# Mutating a nanobody against a DUF3088 protein

The target is a DUF3088 domain-containing protein from Pseudomonadota.

Target sequence: MLFLLPPGFVDQGRREFCPECAEIWGFLHYFPAIKESLDIRYEALAHPRAGLVSLLGEGKWNCPTLVLSEGAPADEAAIKTANGRRYLGSARDIARYFASLYGTPFPRGS

Starting nanobody sequence: EVQLVESGGGLVQAGGSLRLSCVASGISLRYRLLAWYRQPPGNERDWVATIFLTHPRYADSVKGRFTVSRDNAKNTLYLQMNSLEPEDTATYYCWDDKYDIWGQGTLVTVSS

Predicted starting complex, target first:
């Protein structure tokens, strides 16, 4: 389950976007089969982020975050655990995991 | 509405082969991360294999003996199991990552 901020939001009167979420969207544009394979959810800018809190427990959770399914492989060093759930909390870590799992190219410099 | 149904399990002698099938309804398997799991009697569910498009991955315990594949025209995921051992005895499940949905399972019993 992939959690993103919406493509554009208002923060203190300014229109903004999440640069890391945009990086993931660029990746999904390169590899649209992966986009079709994912359950993509949007969180609000403000905390608490209810979808992430329901899975990972109380906290200020980043977007993008990939919450791994129960059976996902656990051999990636960047994988973290909260509330009994495995997750990846950065665009680069998510892209590396996708390379391992889906057979996509690795992000350059990883 | 989305259902995964496994079949092809049964009793087989050690060294034998079986082919499991998982037929999907309510979804197309074409762009899905799919997996096979197994639950030995009295034990936790273990990962066996994953496939996305033409990219398979296997647990070390089954590499070289098991092959995961799919037929998009039949909307079916397969597990070819060769050189079966008594330790392969389990209920086998197919799984869809996107919806985190499991089939009902098919029992494989490998006798020594």
């Amino acid at each position: 389950m992939l959690f993103l901020l919406p493509p554009g939001f208002v923060d203190q009167g300014r229109r903004e976007f999440c640069p890391e979420c945009a990086e993931i969207w660029g990746f999904l544009h390169y590899f649209p089969a992966i986009k079709e394979s994912l359950d993509i959810r949007y969180e609000a800018l403000a905390h608490p982020r209810a979808g992430l809190v329901s899975l990972l427990g109380e906290g200020k959770w980043n977007c993008p975050t990939l919450v791994l399914s129960e059976g996902a492989p656990a051999d990636e060093a960047a994988i973290k655990t909260a509330n009994g759930r495995r997750y990846l909390g950065s665009a680069r870590d998510i892209a590396r995991y996708f390379a391992s799992l889906y057979g996509t190219p690795f992000p350059r410099g990883s | 509405e989305v259902q995964l149904v496994e079949s092809g399990g049964g009793l087989v002698q050690a060294g034998g082969s079986l082919r499991l099938s998982c037929v999907a309804s309510g979804i197309s398997l074409r762009y899905r991360l799919l997996a096979w799991y197994r639950q030995p009697p009295g034990n936790e569910r273990d990962w066996v294999a994953t496939i996305f498009l033409t990219h398979p991955r296997y647990a070390d315990s089954v590499k070289g003996r098991f092959t995961v594949s799919r037929d998009n025209a039949k909307n079916t995921l397969y597990l070819q199991m060769n050189s079966l051992e008594p330790e392969d005895t389990a209920t086998y499940y197919c799984w869809d990552d996107k919806y985190d949905i499991w089939g009902q399972g098919t029992l494989v019993t490998v006798s020594s």

Nothing here is measured in the laboratory: structures and binding effects alike are computational predictions.

## The CDR loops and the target surface

Trial 1 makes Y31E/L33P in the binder's CDR1, where Y31 rests on target A33 and E36, and L33 on target L101 and Y102. For binding, the pair is predicted to be very harmful. No reliable complex emerges, perhaps because glutamate repels target E36, proline distorts the loop, or both.

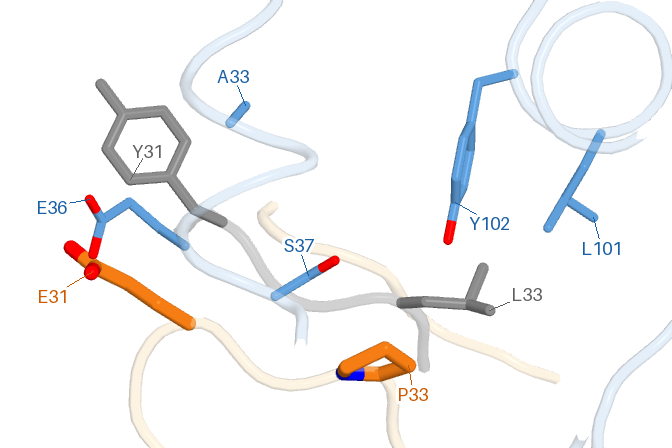
L33P and Y31E near target A33, E36, L101 and Y102, with old side chains gray, new ones orange and target residues blue. Each close-up shows one of several predicted models, with close polar atoms joined by dashes; the text counts only contacts that most of the models share.

Trial 2 makes H55N/W95F. H55 in CDR2 lies against target Y102 and G103, and W95 in CDR3 against target S69. The variant is predicted to bind more strongly than the parent sequence, and both mutations carry forward. N55 only grazes its neighbors, while F95 also reaches target G71. Binder L53 meets target A33 and binder W102 hydrogen-bonds to target E70, though binder D97 loses its backbone bond to target S69. The smaller ring may seat better, but neither mutation is tested alone.

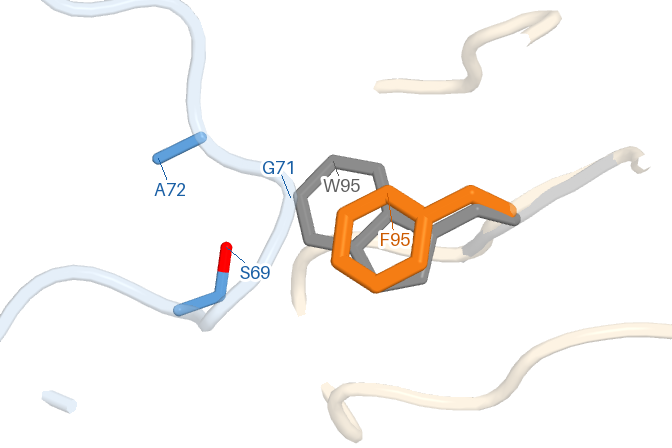
W95F beside target S69, G71 and A72.

Trial 3 makes Y31L/D100R. Y31 touches target A33 and E36 and shares a backbone hydrogen bond with target S37. D100 touches target S69 and E70, bonding to the latter's backbone despite their like charges. The computed verdict on binding is much worsened. L31 retains only target E36, while R100 turns toward target M1 and forms a salt bridge with target D39, near the target's positive R41. Lost packing or repulsion may outweigh that bridge.

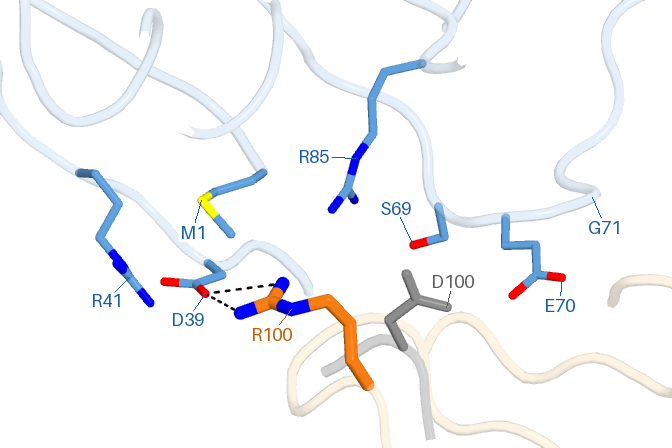
D100R among target M1, D39, R41, S69 and E70.

Trial 4 makes L53I/D100V, where L53 contacts target A33 and D100 contacts target S69 and E70. These mutations are expected to render the binder far less potent than the parent sequence. Its placement becomes uncertain, possibly because valine's side chain cannot hydrogen-bond.

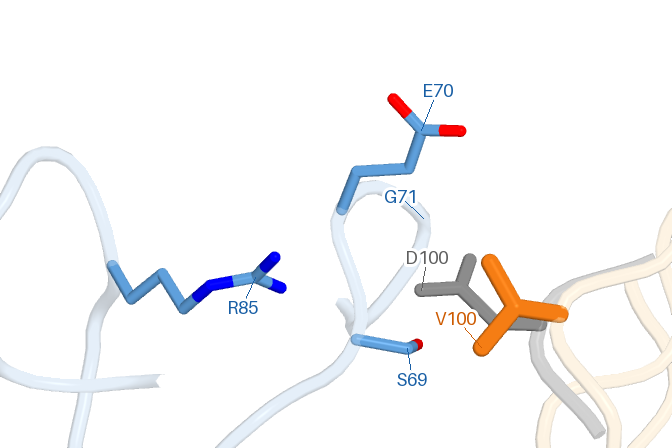
D100V near target S69, E70 and R85.

Trial 5 makes F52W/D97N. F52 sits against target A33, I34, S37 and Y102, and D97 hydrogen-bonds to target S69. Predicted binding goes up, and this variant becomes the parent sequence. Both positions keep their partners, while binder L53 leaves target A33. Tryptophan may cover the patch more fully, but the contacts do not explain the gain or assign it to either mutation.

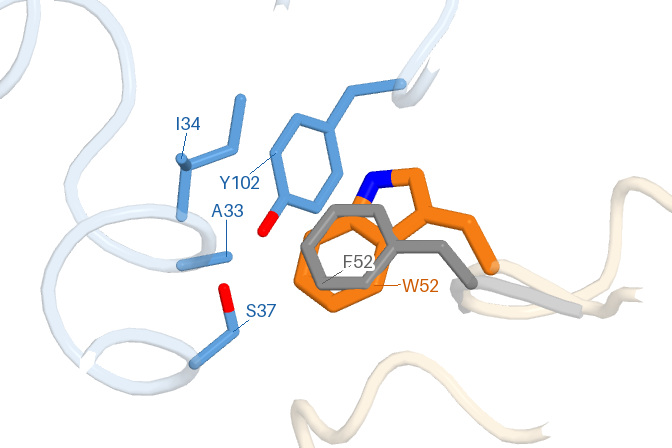
F52W against target A33, I34, S37 and Y102.

Trial 6 makes F95W/N97F. F95 lies on target S69 and G71, and N97 hydrogen-bonds to that serine. The modelled effect on binding is severely harmful. There is no dependable bound structure; two larger side chains may crowd this loop, and phenylalanine lacks asparagine's polar group.

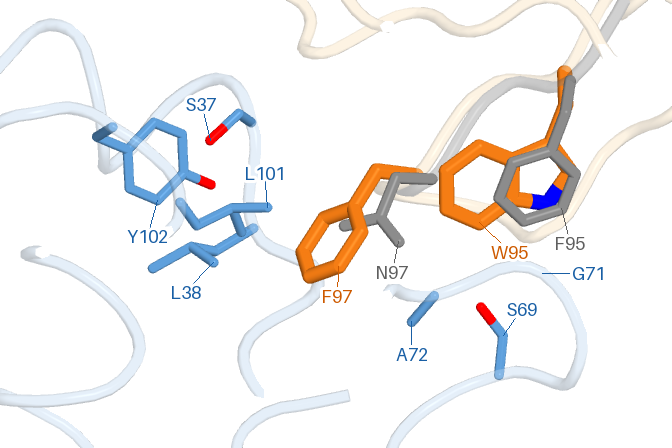
F95W and N97F near target S37, L38, S69 and G71.

## CDR1 and the polar side chains of CDR3

Trial 7 makes Y31E alone, replacing the ring that covers target A33 and E36. The variant appears, in the prediction, to bind far less strongly than the parent sequence. It finds no convincing placement even with binder L33 intact. Losing the ring and setting an acid beside target E36 probably both contribute.

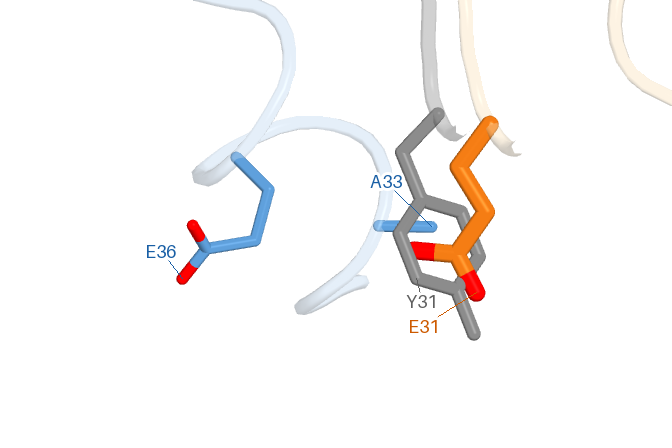
Y31E beside target A33 and E36.

Trial 8 makes L33I/D100T. L33 meets target L101 and Y102, while D100 meets target S69 and E70. The verdict is sharply worsened predicted binding. The binding geometry is unresolved. Both replacements branch close to the backbone and may fit poorly, but their effects cannot be separated.

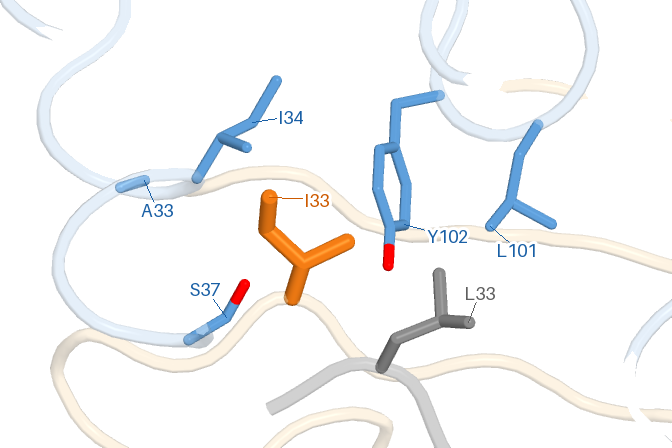
L33I near target I34, S37, L101 and Y102.

Trial 9 makes D100N, neutralizing the residue that touches target S69 and bonds to the backbone of target E70. This is expected to leave the binder about as potent as the parent sequence, which is retained. N100 preserves those contacts, suggesting that shape and hydrogen bonding matter more here than charge.

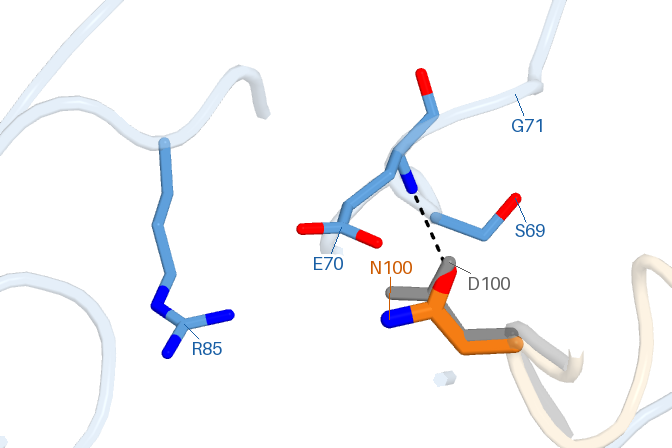
D100N beside target S69, E70 and R85.

Trial 10 makes K98H. K98 runs along target S37, L38 and D39 and hydrogen-bonds to the backbone of target E36. Computed binding goes down steeply. No trustworthy complex results, plausibly because histidine lacks lysine's reach and flexibility and is mostly uncharged.

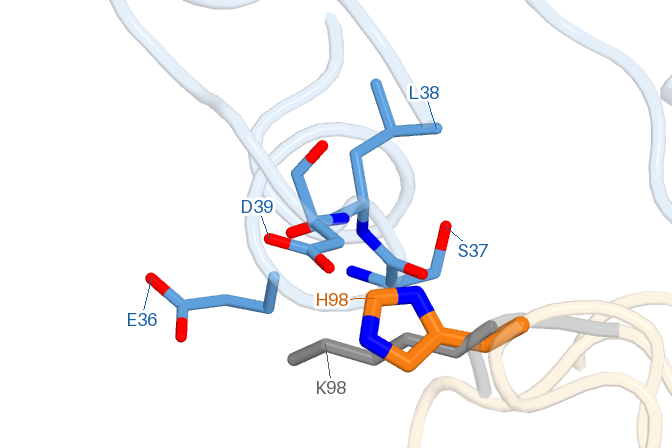
K98H alongside target E36, S37, L38 and D39.

Trial 11 makes L33H/K98P, changing the leucine on target L101 and Y102 and the lysine along target E36 to D39. For predicted binding, the combination is highly damaging. The binder cannot be placed with confidence. Histidine may be too polar for its patch, and proline cannot reach as lysine does.

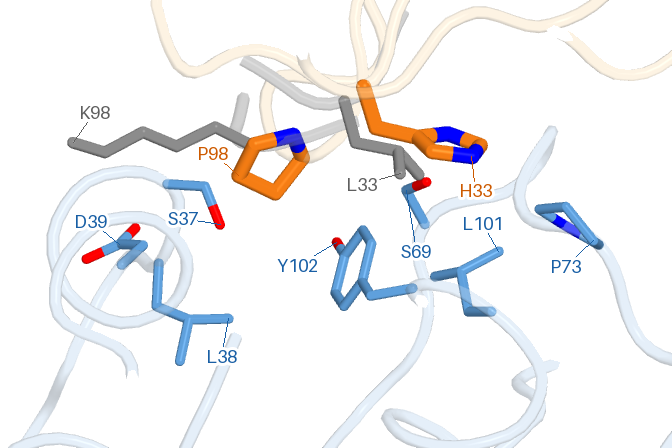
K98P and L33H near target S37, L38, D39, L101 and Y102.

## CDR2, CDR1 and the target's helices

Trial 12 makes W52F/F95W, restoring two starting residues. W52 covers target A33, I34, S37 and Y102, and F95 touches target S69 and G71. The variant is modelled as binding less strongly than the parent sequence. F52 keeps the same partners and W95 adds target A72, but binder W102 loses its hold on target E70. The bulkier ring at 95 may displace that framework contact, though either reversion could be responsible for the decline.

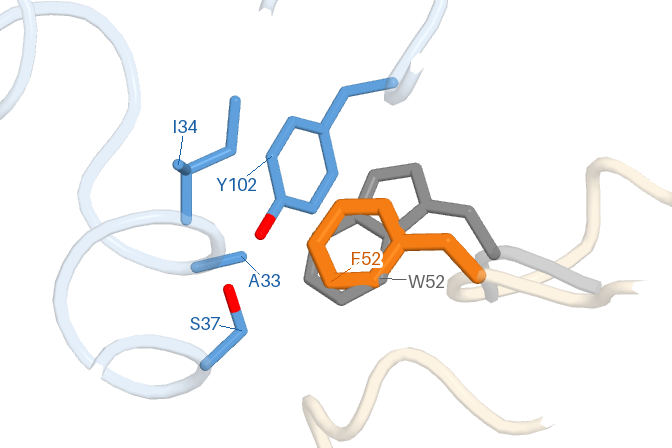
W52F against target A33, I34, S37 and Y102.

Trial 13 makes R57T, replacing an arginine that hydrogen-bonds to the backbone of target S100. The predicted binding verdict is steady, and the parent sequence keeps R57. T57 makes no lasting contact with the target, so that bond seems to contribute little.

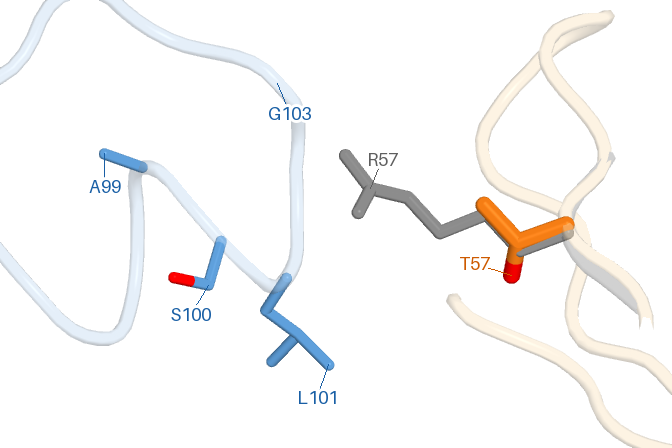
R57T near target A99, S100, L101 and G103.

Trial 14 makes L33F/D100T, at the contacts with target L101 and Y102 and with target S69 and E70, respectively. The pair is predicted to render the binder much less potent than the parent sequence. No clear bound arrangement appears. Phenylalanine may be too bulky, or threonine may miss aspartate's hydrogen bond.

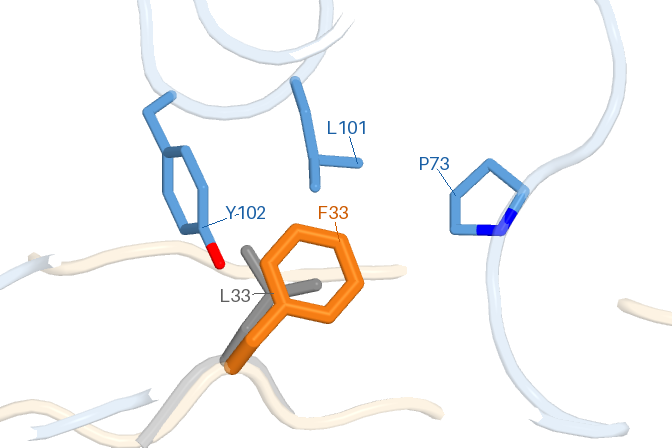
L33F beside target P73, L101 and Y102.

Trial 15 makes Y31K, again changing the tyrosine on target A33 and E36. Modelled binding drops sharply. Yet K31 touches both residues and adds a salt bridge with target E36. A flat aromatic surface seems to be worth more here than a complementary charge.

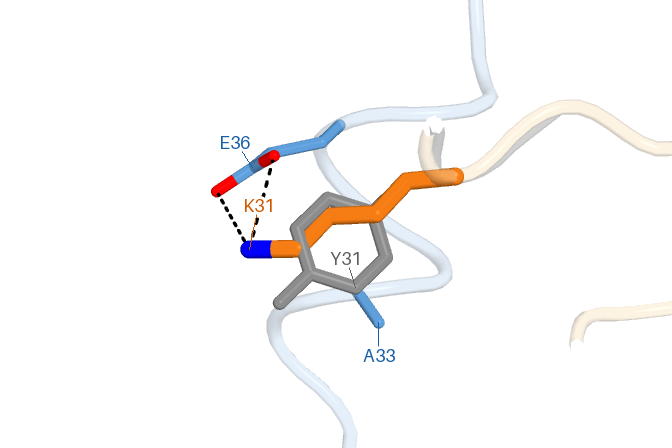
Y31K beside target A33 and E36.

Trial 16 makes L33P/D100L. L33 leans on target L101 and Y102, and D100 on target S69 and E70. The computed effect on binding is strongly harmful. Without a reliable complex the cause is uncertain, but proline may bend CDR1, and leucine removes a polar group from CDR3.

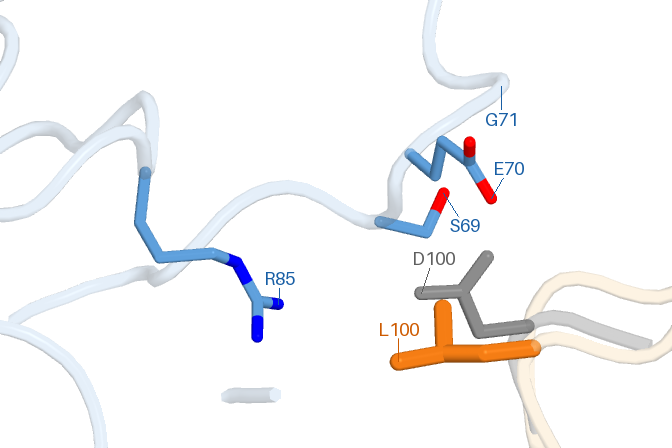
D100L near target S69, E70 and R85, with the variant overlaid on the pose of the parent sequence.

Trial 17 makes W52F/Y99K. W52 contacts target A33, I34, S37 and Y102, while Y99 just brushes target D39. The variant is expected to bind less strongly than the parent sequence. F52 retains those neighbors, binder L53 regains target A33, and K99 has no stable partner. Trial 12 shares both W52F and a decline, which suggests a preference for tryptophan without isolating it.

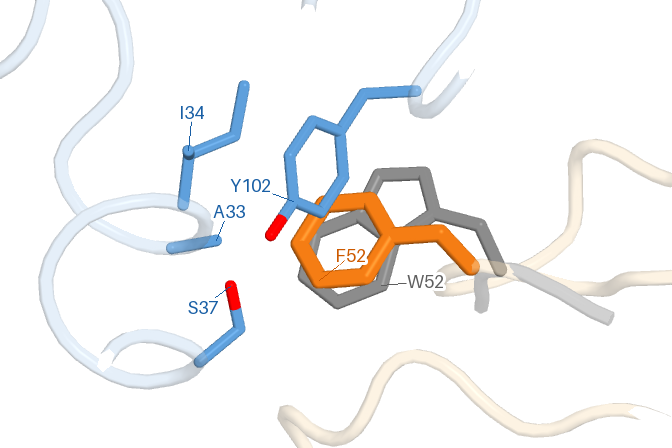
W52F among target A33, I34, S37 and Y102.

Trial 18 makes T50Y in CDR2, where T50 scarcely reaches target P73. The computed verdict on binding is greatly improved, and the mutation joins the parent sequence. Y50 presses against target P73 and L101 and hydrogen-bonds to the backbones of target S100 and L101. Binder L33 and W47 now also meet target P73, and binder D100 forms a salt bridge with target R85. The ring probably fills a gap while its hydroxyl anchors it to the helix.

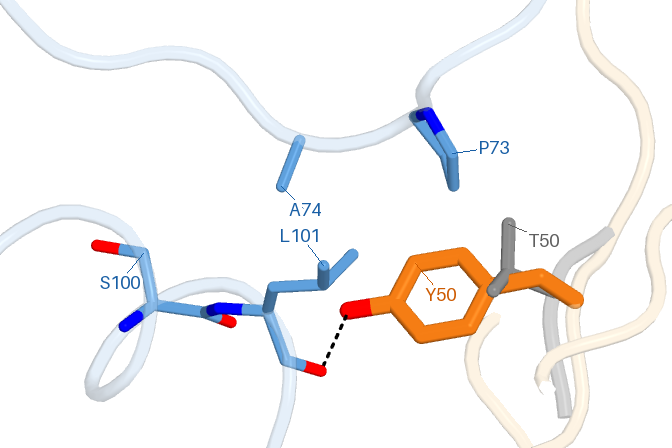
T50Y among target P73, A74, S100 and L101.

Trial 19 makes Y50N/R57T. Y50 spans target P73 and L101, and both old residues bond to the backbone of target S100. These mutations are predicted to leave the binder far less potent than the parent sequence. N50 touches only target P73, T57 has no persistent contact, and the newly gained contacts of binder W47 and D100 disappear. Because R57T alone changes little in trial 13, losing the tyrosine is the likelier cause.

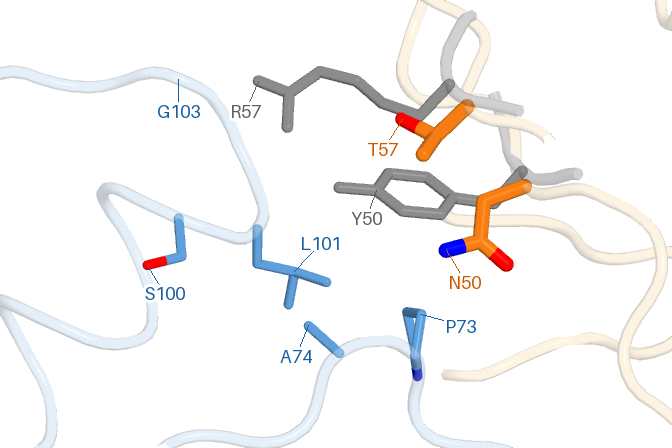
Y50N and R57T near target P73, S100 and L101.

## The interface as a whole

The best design comes from trial 18 and carries T50Y/F52W/H55N/W95F/D97N. It is predicted to bind far better than the starting nanobody, with a confidently modelled interface.

Final sequence: EVQLVESGGGLVQAGGSLRLSCVASGISLRYRLLAWYRQPPGNERDWVAYIWLTNPRYADSVKGRFTVSRDNAKNTLYLQMNSLEPEDTATYYCFDNKYDIWGQGTLVTVSS

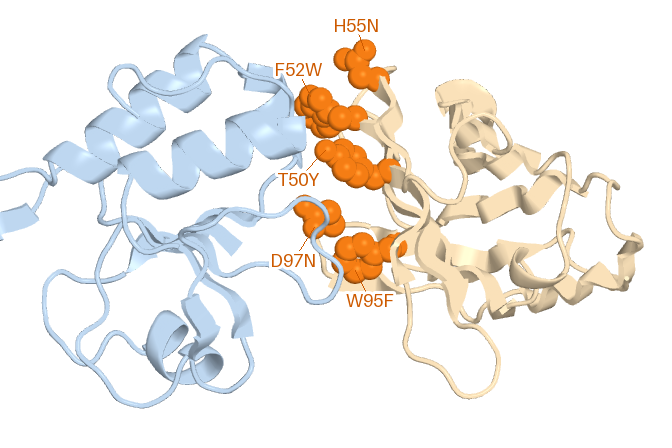
The final complex, with the target pale blue, the binder pale orange and side chains that differ from the start as orange spheres.

The predictions favor aromatic binder side chains against this target's helices. The clearest cases are Y50, which joins target P73 to the helix at S100 and L101, and Y31, which covers target A33 and E36. Binder W52 on the patch around target I34 and Y102, and binder L33 on target P73, L101 and Y102, also appear preferred, though that evidence comes from paired mutations.

In CDR3, the predictions favor the long, flexible K98 along target E36 to D39. Against target S69 to G71, they suggest a modest ring at binder position 95 and small hydrogen-bonding residues at 97 and 100, supported by framework Y37 and W102. Asparagine at 100 and threonine at 57 are tolerated, at least before Y50 is present.

The predictions argue against a charged residue at binder position 31, histidine at 98 and a short side chain at 50. Pairs that replace L33, enlarge both 95 and 97, or put arginine, threonine or an aliphatic residue at 100 also fare badly. A new salt bridge alone is a poor reason to give up a side chain that already fits.